User: What surface does this nanobody cover on its target, an addiction module antitoxin from unclassified Acidobacteriota?

Target: MLLYEVRIAASADKELAGLPRMLRERIIEKFDEISKDPRGTDSKKLDDAIYRVRVGDYRIVYHVNDAKRIVLVTRIRHRREVYRRS

Starting nanobody: QVQLVETGGGLVQAGGSLRLSCAASGSLSSIKVMGWFRQAPGKEREFVATIDVEYGSPYYADSVKGRFTISRDNGKNMVYLQMHSLKPEDTAIYYCAAGRSLVVRLVGTFDYWGQGTQVTVSS

Folding the sequences together gives this model.
Amino acid sequence: MLLYEVRIAASADKELAGLPRMLRERIIEKFDEISKDPRGTDSKKLDDAIYRVRVGDYRIVYHVNDAKRIVLVTRIRHRREVYRRS
Amino acid sequence: QVQLVETGGGLVQAGGSLRLSCAASGSLSSIKVMGWFRQAPGKEREFVATIDVEYGSPYYADSVKGRFTISRDNGKNMVYLQMHSLKPEDTAIYYCAAGRSLVVRLVGTFDYWGQGTQVTVSS
């Protein structure tokens, strides 16, 4: 089986660390799924090599490098973050 | 439920070598990744090297590539970190860690930790 290495950008790591433990554990389980298949049925392509999945009310955005077999998670954002600014 | 015990730390001159060992015991069937993190005084715990339990694929921090080698003895549930060309910047407490996730370098995905072993590299 060819796995992708899931890496977390510093900003996403901070977002993850600030979440309740139960939600953080669910998100980490999603990272394992992404490691096995970064283009699974629950993924949405946002741009060239950029994808999103959802865990509860959170969206996880990641970049896929097939040549290096690396996935970089860049954002973990609550879907209501936009409304917070209005 | 998982116990990790480190040995092999100590004082060594710059340019020297050390070999760290980690003995794992307990309920190991759920462990997917094992390896080493380190923490220098006043700094955050950082990734050093880990190894995938099923496939044996090693992963290294850029700062240690070419100098450190991680290996695993499946029959004895042992993980080793062979360190060569040690630098004063390698001085830290080295922790053995084991995780139930396939994520290989994020501290927060490792569920079990040893007590740590001190490595001190003098100039």

Model: It covers a strand near the target's N-terminus and the helices beside it, mostly with its CDR3 loop. The surface mixes hydrophobic side chains with charged ones such as Glu5, Arg7 and Asp32. Numbering runs sequentially along each chain, not by an antibody scheme. All structures and binding changes here are computed predictions, not observations. Each trial is compared with the template, the best design so far.

User: The first trial changes the binder's Tyr55 to Asp. This CDR2 tyrosine only grazes the target's Met1 and Leu3. What happens?

Model: The mutation is predicted to impair binding, and the variant cannot be placed reliably on the target. A charge may be unwelcome beside these nonpolar side chains, though such faint contacts explain little.

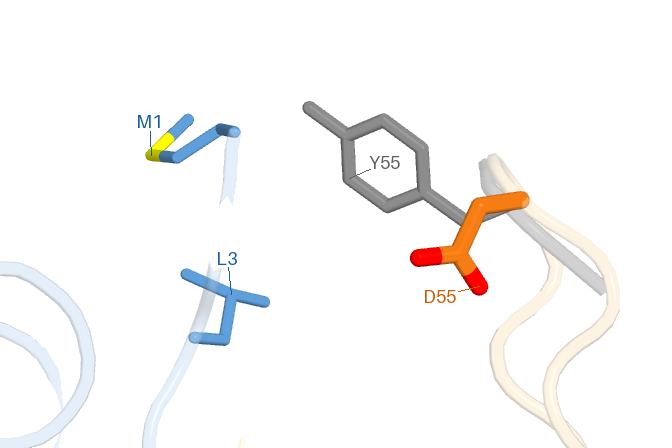
Tyr55 to Asp, laid onto the template's pose, with the old side chain gray, the new one orange and the target's Met1 and Leu3 blue. Throughout, dashed lines are the polar contacts of just the one model drawn; the text goes by what most predictions agree on, which may be fewer bonds.

User: What about Tyr59 to Lys, also in CDR2? The ring rests against the target's Glu5.

Model: Predicted binding is weaker, and the pose becomes uncertain. Lysine could complement the glutamate's charge, but the broad ring apparently offers something a flexible chain cannot.

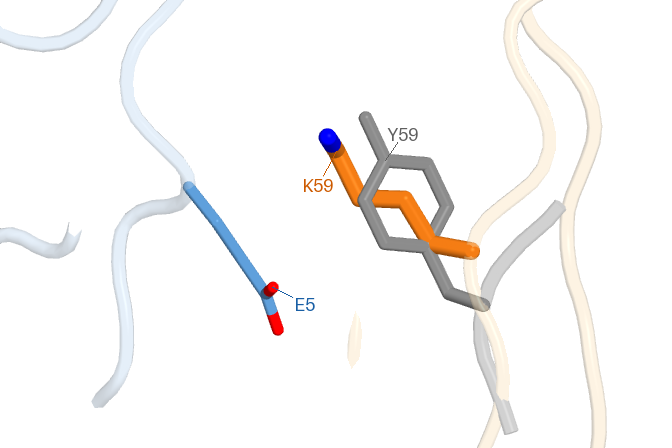
Tyr59 to Lys, with the target's Glu5.

User: In CDR3, Thr109 touches the target's Ile28. How does Thr109 to Ile fare?

Model: It gives a predicted gain and becomes the template. Ile109 keeps the Ile28 contact, while the binder's Tyr55, Leu102 and Val103 gain contacts with the target's Met1, Ser35 and Ile8, respectively. Trading a hydroxyl for hydrocarbon probably suits this hydrophobic spot.

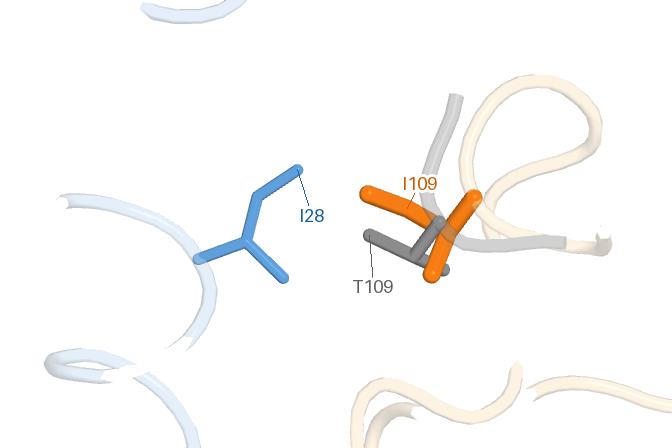
Thr109 to Ile, with the target's Ile28.

User: The binder's Ser101 hydrogen-bonds to the target's Asp32. What does Ser101 to Asp do?

Model: The modelled interface deteriorates sharply, leaving no dependable pose. The likely reason is that a hydrogen-bond donor gives way to a negative charge facing another negative charge.

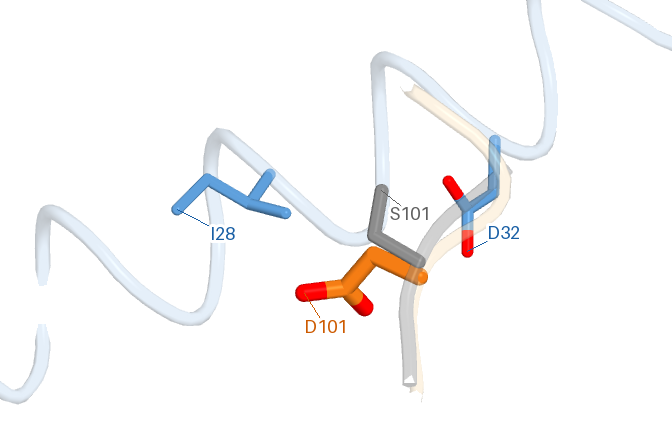
Ser101 to Asp, laid onto the template's pose, with the target's Ile28 and Asp32.

User: Back at the ring lying against the target's Glu5, what about Tyr59 to Leu?

Model: That is a large predicted loss, with the binder's placement unresolved. Since neither lysine nor leucine substitutes for it, tyrosine's flat shape or its hydroxyl may be what matters.

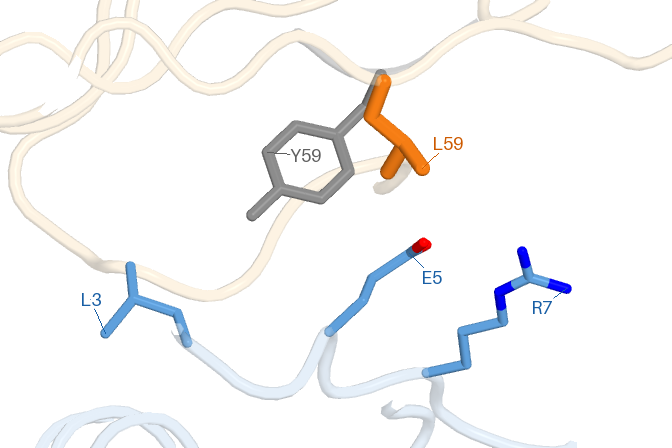
Tyr59 to Leu, laid onto the template's pose, with the target's Leu3, Glu5 and Arg7.

User: Next is Leu106 to Ser in CDR3. The leucine contacts the target's Ile8 and Asp13.

Model: This is predicted to improve binding greatly, and it is carried forward. Ser106 only brushes Ile8, which the binder's Ile109 now reaches. The binder's Tyr55 loses the target's Met1, and Leu102 loses Leu3 and Ser35. Removing a greasy side chain from beside charged Asp13 may outweigh those losses.

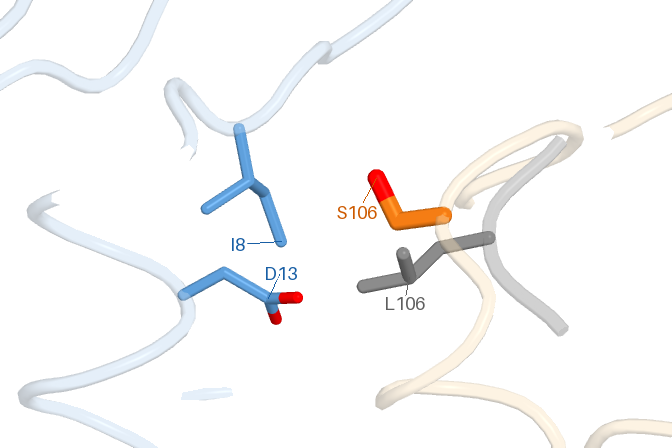
Leu106 to Ser, with the target's Ile8 and Asp13.

User: The backbone of the binder's Gly108 hydrogen-bonds to the target's Arg24. What comes of Gly108 to Leu?

Model: Predicted binding is much weaker. The Arg24 bond goes, but Leu108 meets the target's Leu16 and Ala17, and the binder's Ser106 gains a hydrogen bond to Asp13. These reasonable-looking contacts do not explain the loss; perhaps the loop is crowded.

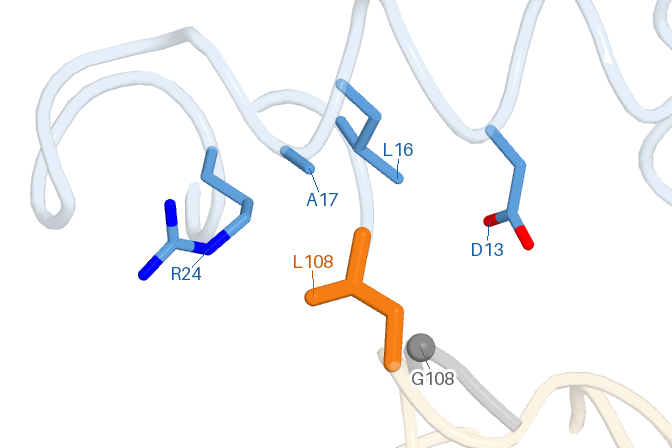
Gly108 to Leu, with the target's Asp13, Leu16, Ala17 and Arg24.

User: The binder's Arg105 forms a salt bridge with the target's Glu5 and lies against Arg7, despite their like charges. What about Arg105 to Gly?

Model: The mutation is predicted to be very harmful, and no trustworthy pose emerges. Any relief from repulsion is probably small beside the loss of the salt bridge and the side chain's contact surface.

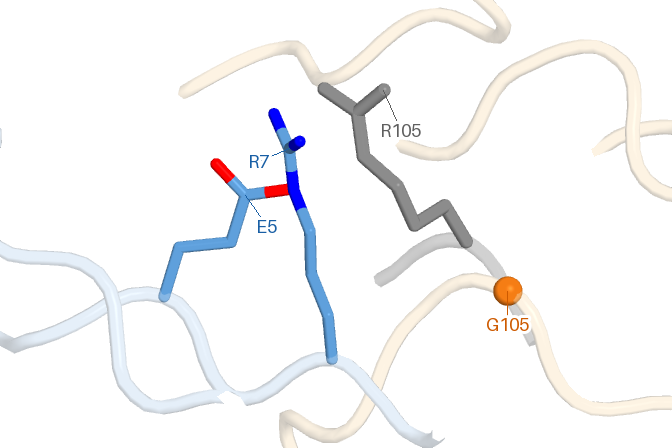
Arg105 to Gly, with the target's Glu5 and Arg7.

User: One trial combines Tyr59 to Lys with Ser101 to Ala. The old residues touch the target's Glu5 and hydrogen-bond to its Asp32, respectively.

Model: Together they bring a large predicted loss and an uncertain pose. Alanine cannot make the serine's side-chain hydrogen bond, but Lys59 is already unfavorable alone on the starting design, so alanine's share is unknown.

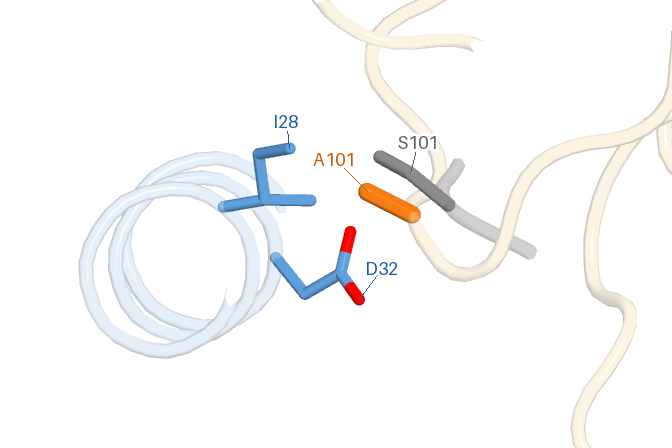
Ser101 to Ala, with the target's Ile28 and Asp32.

User: In CDR1, the binder's Lys32 makes a salt bridge with the target's Asp32. And Lys32 to Val?

Model: It is predicted to impair binding severely, with no settled placement. Short, uncharged valine cannot pair with the aspartate, which suggests that this salt bridge helps anchor the binder.

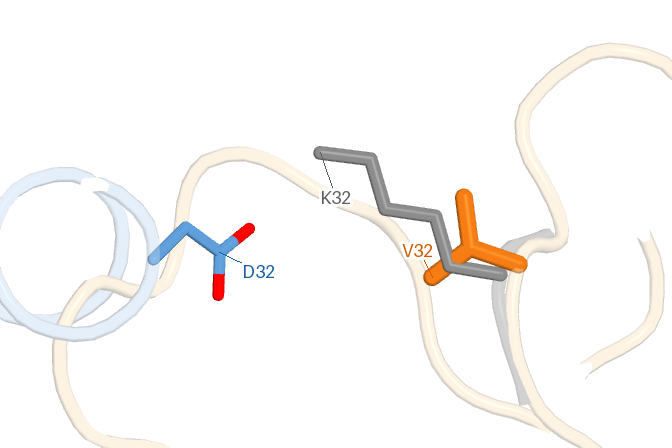
The binder's Lys32 to Val, laid onto the template's pose, with the target's Asp32.

User: Ser106 makes only glancing contact with the target's Ile8. What does Ser106 to Gln change?

Model: It is predicted to be harmless but no real help, so serine stays. Gln106 sits more fully against Ile8, and the binder's Leu102 regains the target's Leu3. Since a longer side chain is tolerated, polarity may matter more than size here.

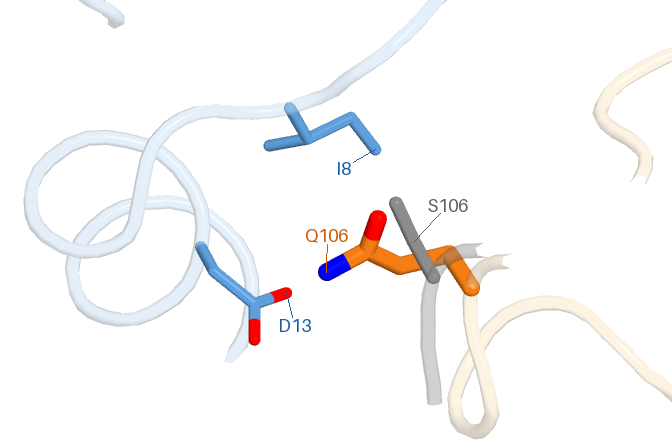
Ser106 to Gln, with the target's Ile8 and Asp13.

User: How about Gly108 to Pro, where the backbone bonds to the target's Arg24?

Model: The modelled interface deteriorates badly, and the pose is unreliable. Proline restricts the backbone and lacks an amide hydrogen, so it may be incompatible with this loop's shape.

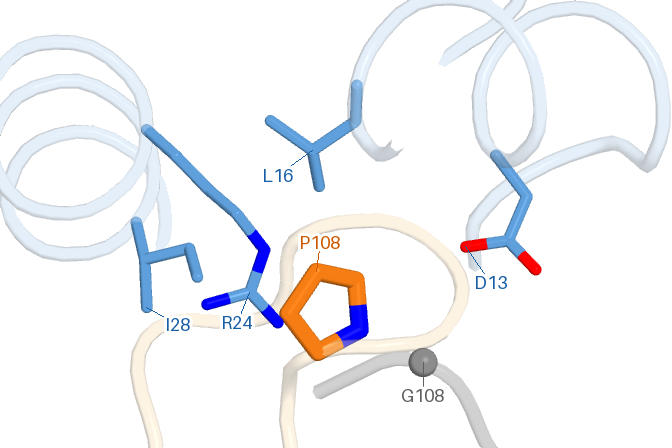
Gly108 to Pro, laid onto the template's pose, with the target's Asp13, Leu16, Arg24 and Ile28.

User: Take Arg105 to Met, at the residue that pairs with the target's Glu5 and leans on Arg7.

Model: Predicted binding is far weaker, without a convincing pose. Methionine keeps a long chain but cannot form a salt bridge, so length alone seems insufficient.

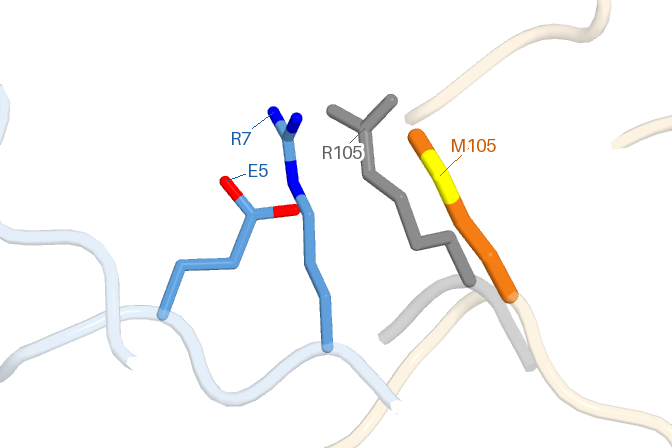
Arg105 to Met, with the target's Glu5 and Arg7.

User: And Arg105 to Lys, at that same contact with Glu5 and Arg7?

Model: This too is a large predicted loss with an unresolved pose, although the positive charge remains. The site probably depends on arginine's flat guanidinium group, which can donate several hydrogen bonds to a carboxylate and stack against another arginine.

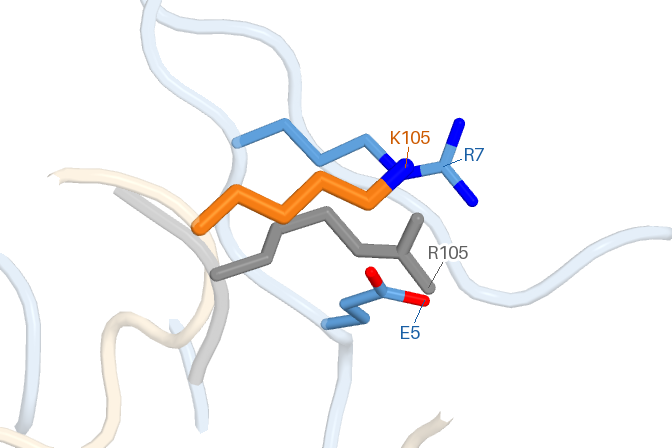
Arg105 to Lys, with the target's Glu5 and Arg7.

User: What does Gly108 to Thr do, given the glycine's backbone bond to the target's Arg24?

Model: Predicted binding is essentially unchanged, and the template keeps glycine. Thr108 instead hydrogen-bonds to the target's Asp13 and touches Leu16 and Ala17, which may compensate. So neither glycine nor the Arg24 bond appears indispensable.

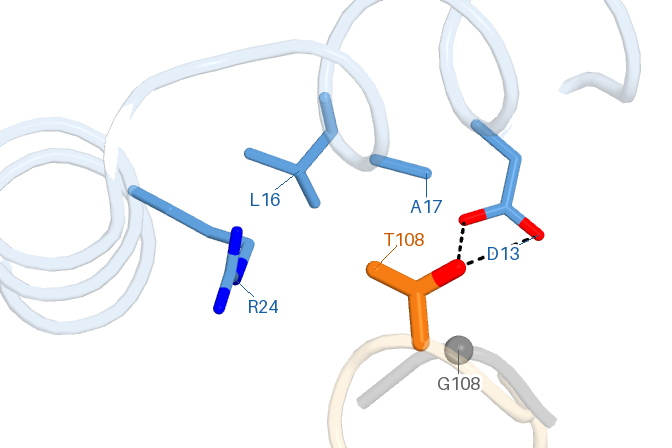
Gly108 to Thr, with the target's Asp13, Leu16, Ala17 and Arg24.

User: The binder's Val104 sits against the target's Glu5. What happens with Val104 to Lys?

Model: The mutation is predicted to be helpful and joins the template. Lys104 keeps the Glu5 contact, and the binder's Tyr55 and Leu102 both gain contact with the target's Leu3. A positive charge near the glutamate plausibly helps, although no new salt bridge is modelled.

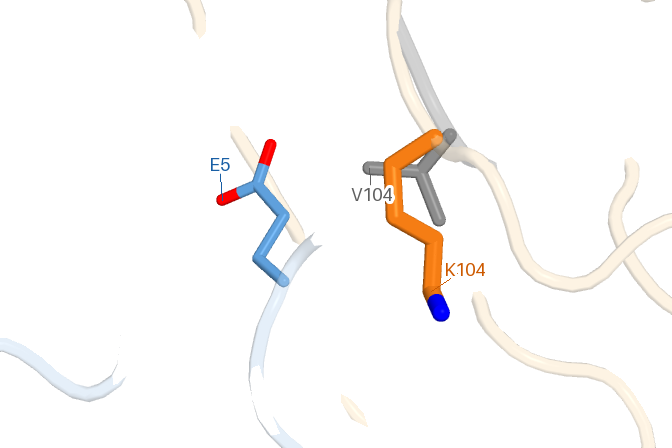
Val104 to Lys, with the target's Glu5.

User: Ile109 now touches the target's Ile8 and Ile28. What about reverting Ile109 to Thr?

Model: That is predicted to impair binding greatly. Thr109 keeps Ile28 and meets Phe31 but loses Ile8. The binder's Ser106 settles against Ile8, and the Gly108 backbone bonds to the target's Asp13, while Tyr55 and Leu102 leave Leu3 and Lys104 leaves Glu5. With less hydrophobic bulk here, the loop seems to sit differently.

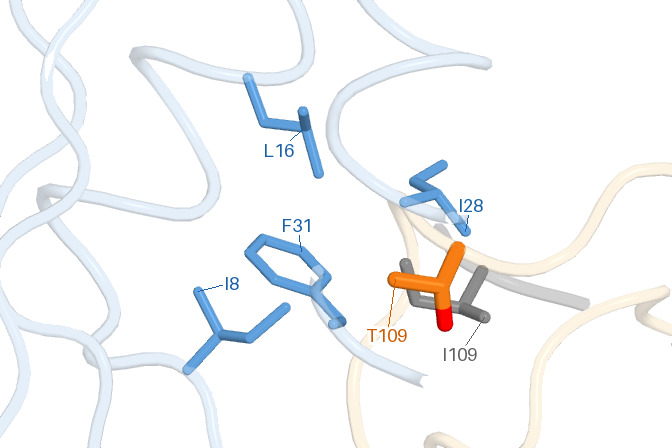
Ile109 to Thr, with the target's Ile8, Leu16, Ile28 and Phe31.

User: In the current template, Gly108 only skims the target's Arg24. How does Gly108 to Leu fare in this setting?

Model: Again the predicted loss is large, and this time the pose is doubtful as well. Adding Lys104 does not rescue the leucine, perhaps because the loop's immediate surroundings are much the same.

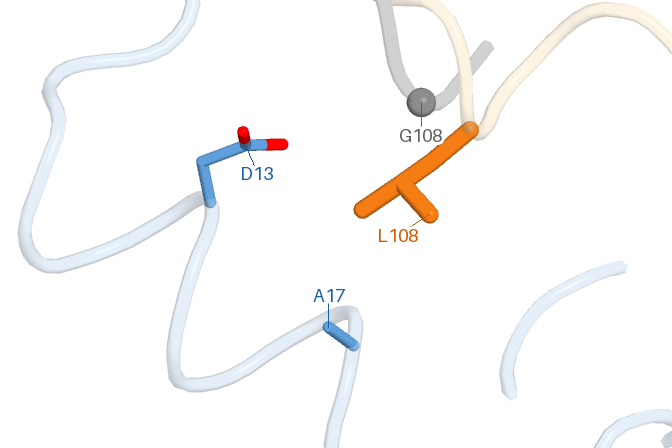
Gly108 to Leu, with the target's Asp13 and Ala17.

User: What about Gly108 to Leu together with Ile109 to Thr? The glycine skims the target's Arg24, and the isoleucine touches its Ile8 and Ile28.

Model: The modelled interface improves and the pair is kept, although each mutation alone is predicted to be very harmful on this same template. Leu108 lies against the target's Leu16 and Ala17, Thr109 holds Ile28, and the binder's Arg105 adds close contact with Glu5.

A plausible reading is that these neighbors want one large hydrophobic side chain between them. Leucine beside isoleucine may crowd the site, while glycine beside threonine leaves it underfilled.

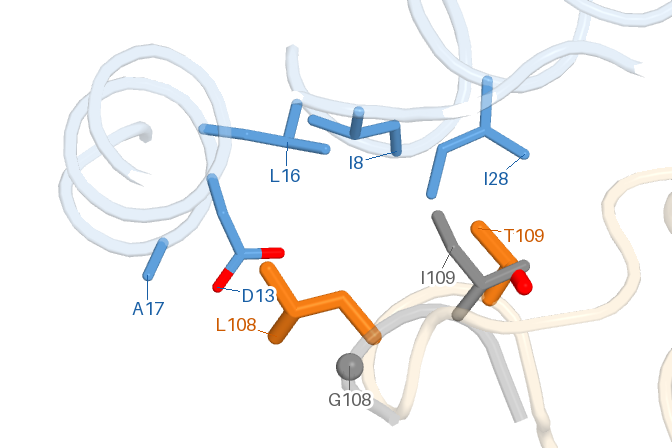
Gly108 to Leu and Ile109 to Thr, with the target's Ile8, Asp13, Leu16, Ala17 and Ile28.

User: Which design is best overall?

Model: The one from that last trial, with a confidently modelled interface and predicted binding far stronger than at the start. It carries Val104 to Lys, Leu106 to Ser and Gly108 to Leu, while position 109 is threonine again.

Final nanobody: QVQLVETGGGLVQAGGSLRLSCAASGSLSSIKVMGWFRQAPGKEREFVATIDVEYGSPYYADSVKGRFTISRDNGKNMVYLQMHSLKPEDTAIYYCAAGRSLVKRSVLTFDYWGQGTQVTVSS

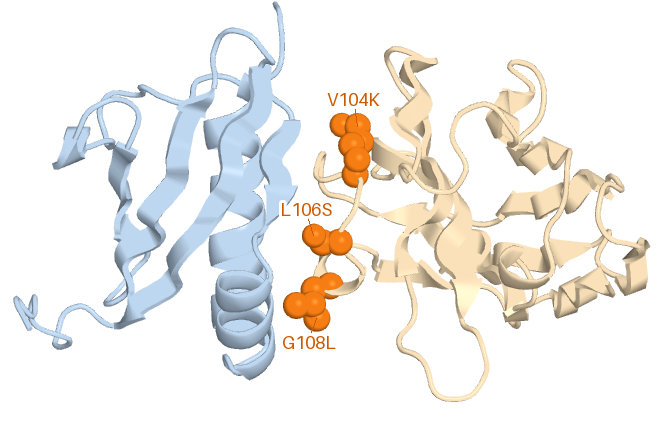
The final complex, with the target pale blue, the binder pale orange and the side chains that differ from the start as orange spheres.

User: So what does this target want from a binder?

Model: The predictions favor charged and polar partners for two acidic residues. The target's Asp32 takes a salt bridge from the binder's Lys32, a hydrogen bond from Ser101 and another from the Leu102 backbone. The target's Glu5 is best served by arginine at binder position 105, tyrosine at 59 and lysine at 104.

They also favor measured hydrophobic coverage. The binder's Val103, never varied, covers the target's Val6 and Phe31. Leu108 with Thr109 covers Leu16, Ala17 and Ile28, and those two positions are best chosen together. At binder position 106, near the target's Asp13, polar serine or glutamine is preferred to leucine.

The predictions argue against aspartate at binder positions 55 and 101, valine at 32, lysine or leucine at 59, proline at 108, and leucine at 108 beside isoleucine at 109. They also disfavor replacing Arg105, even with lysine.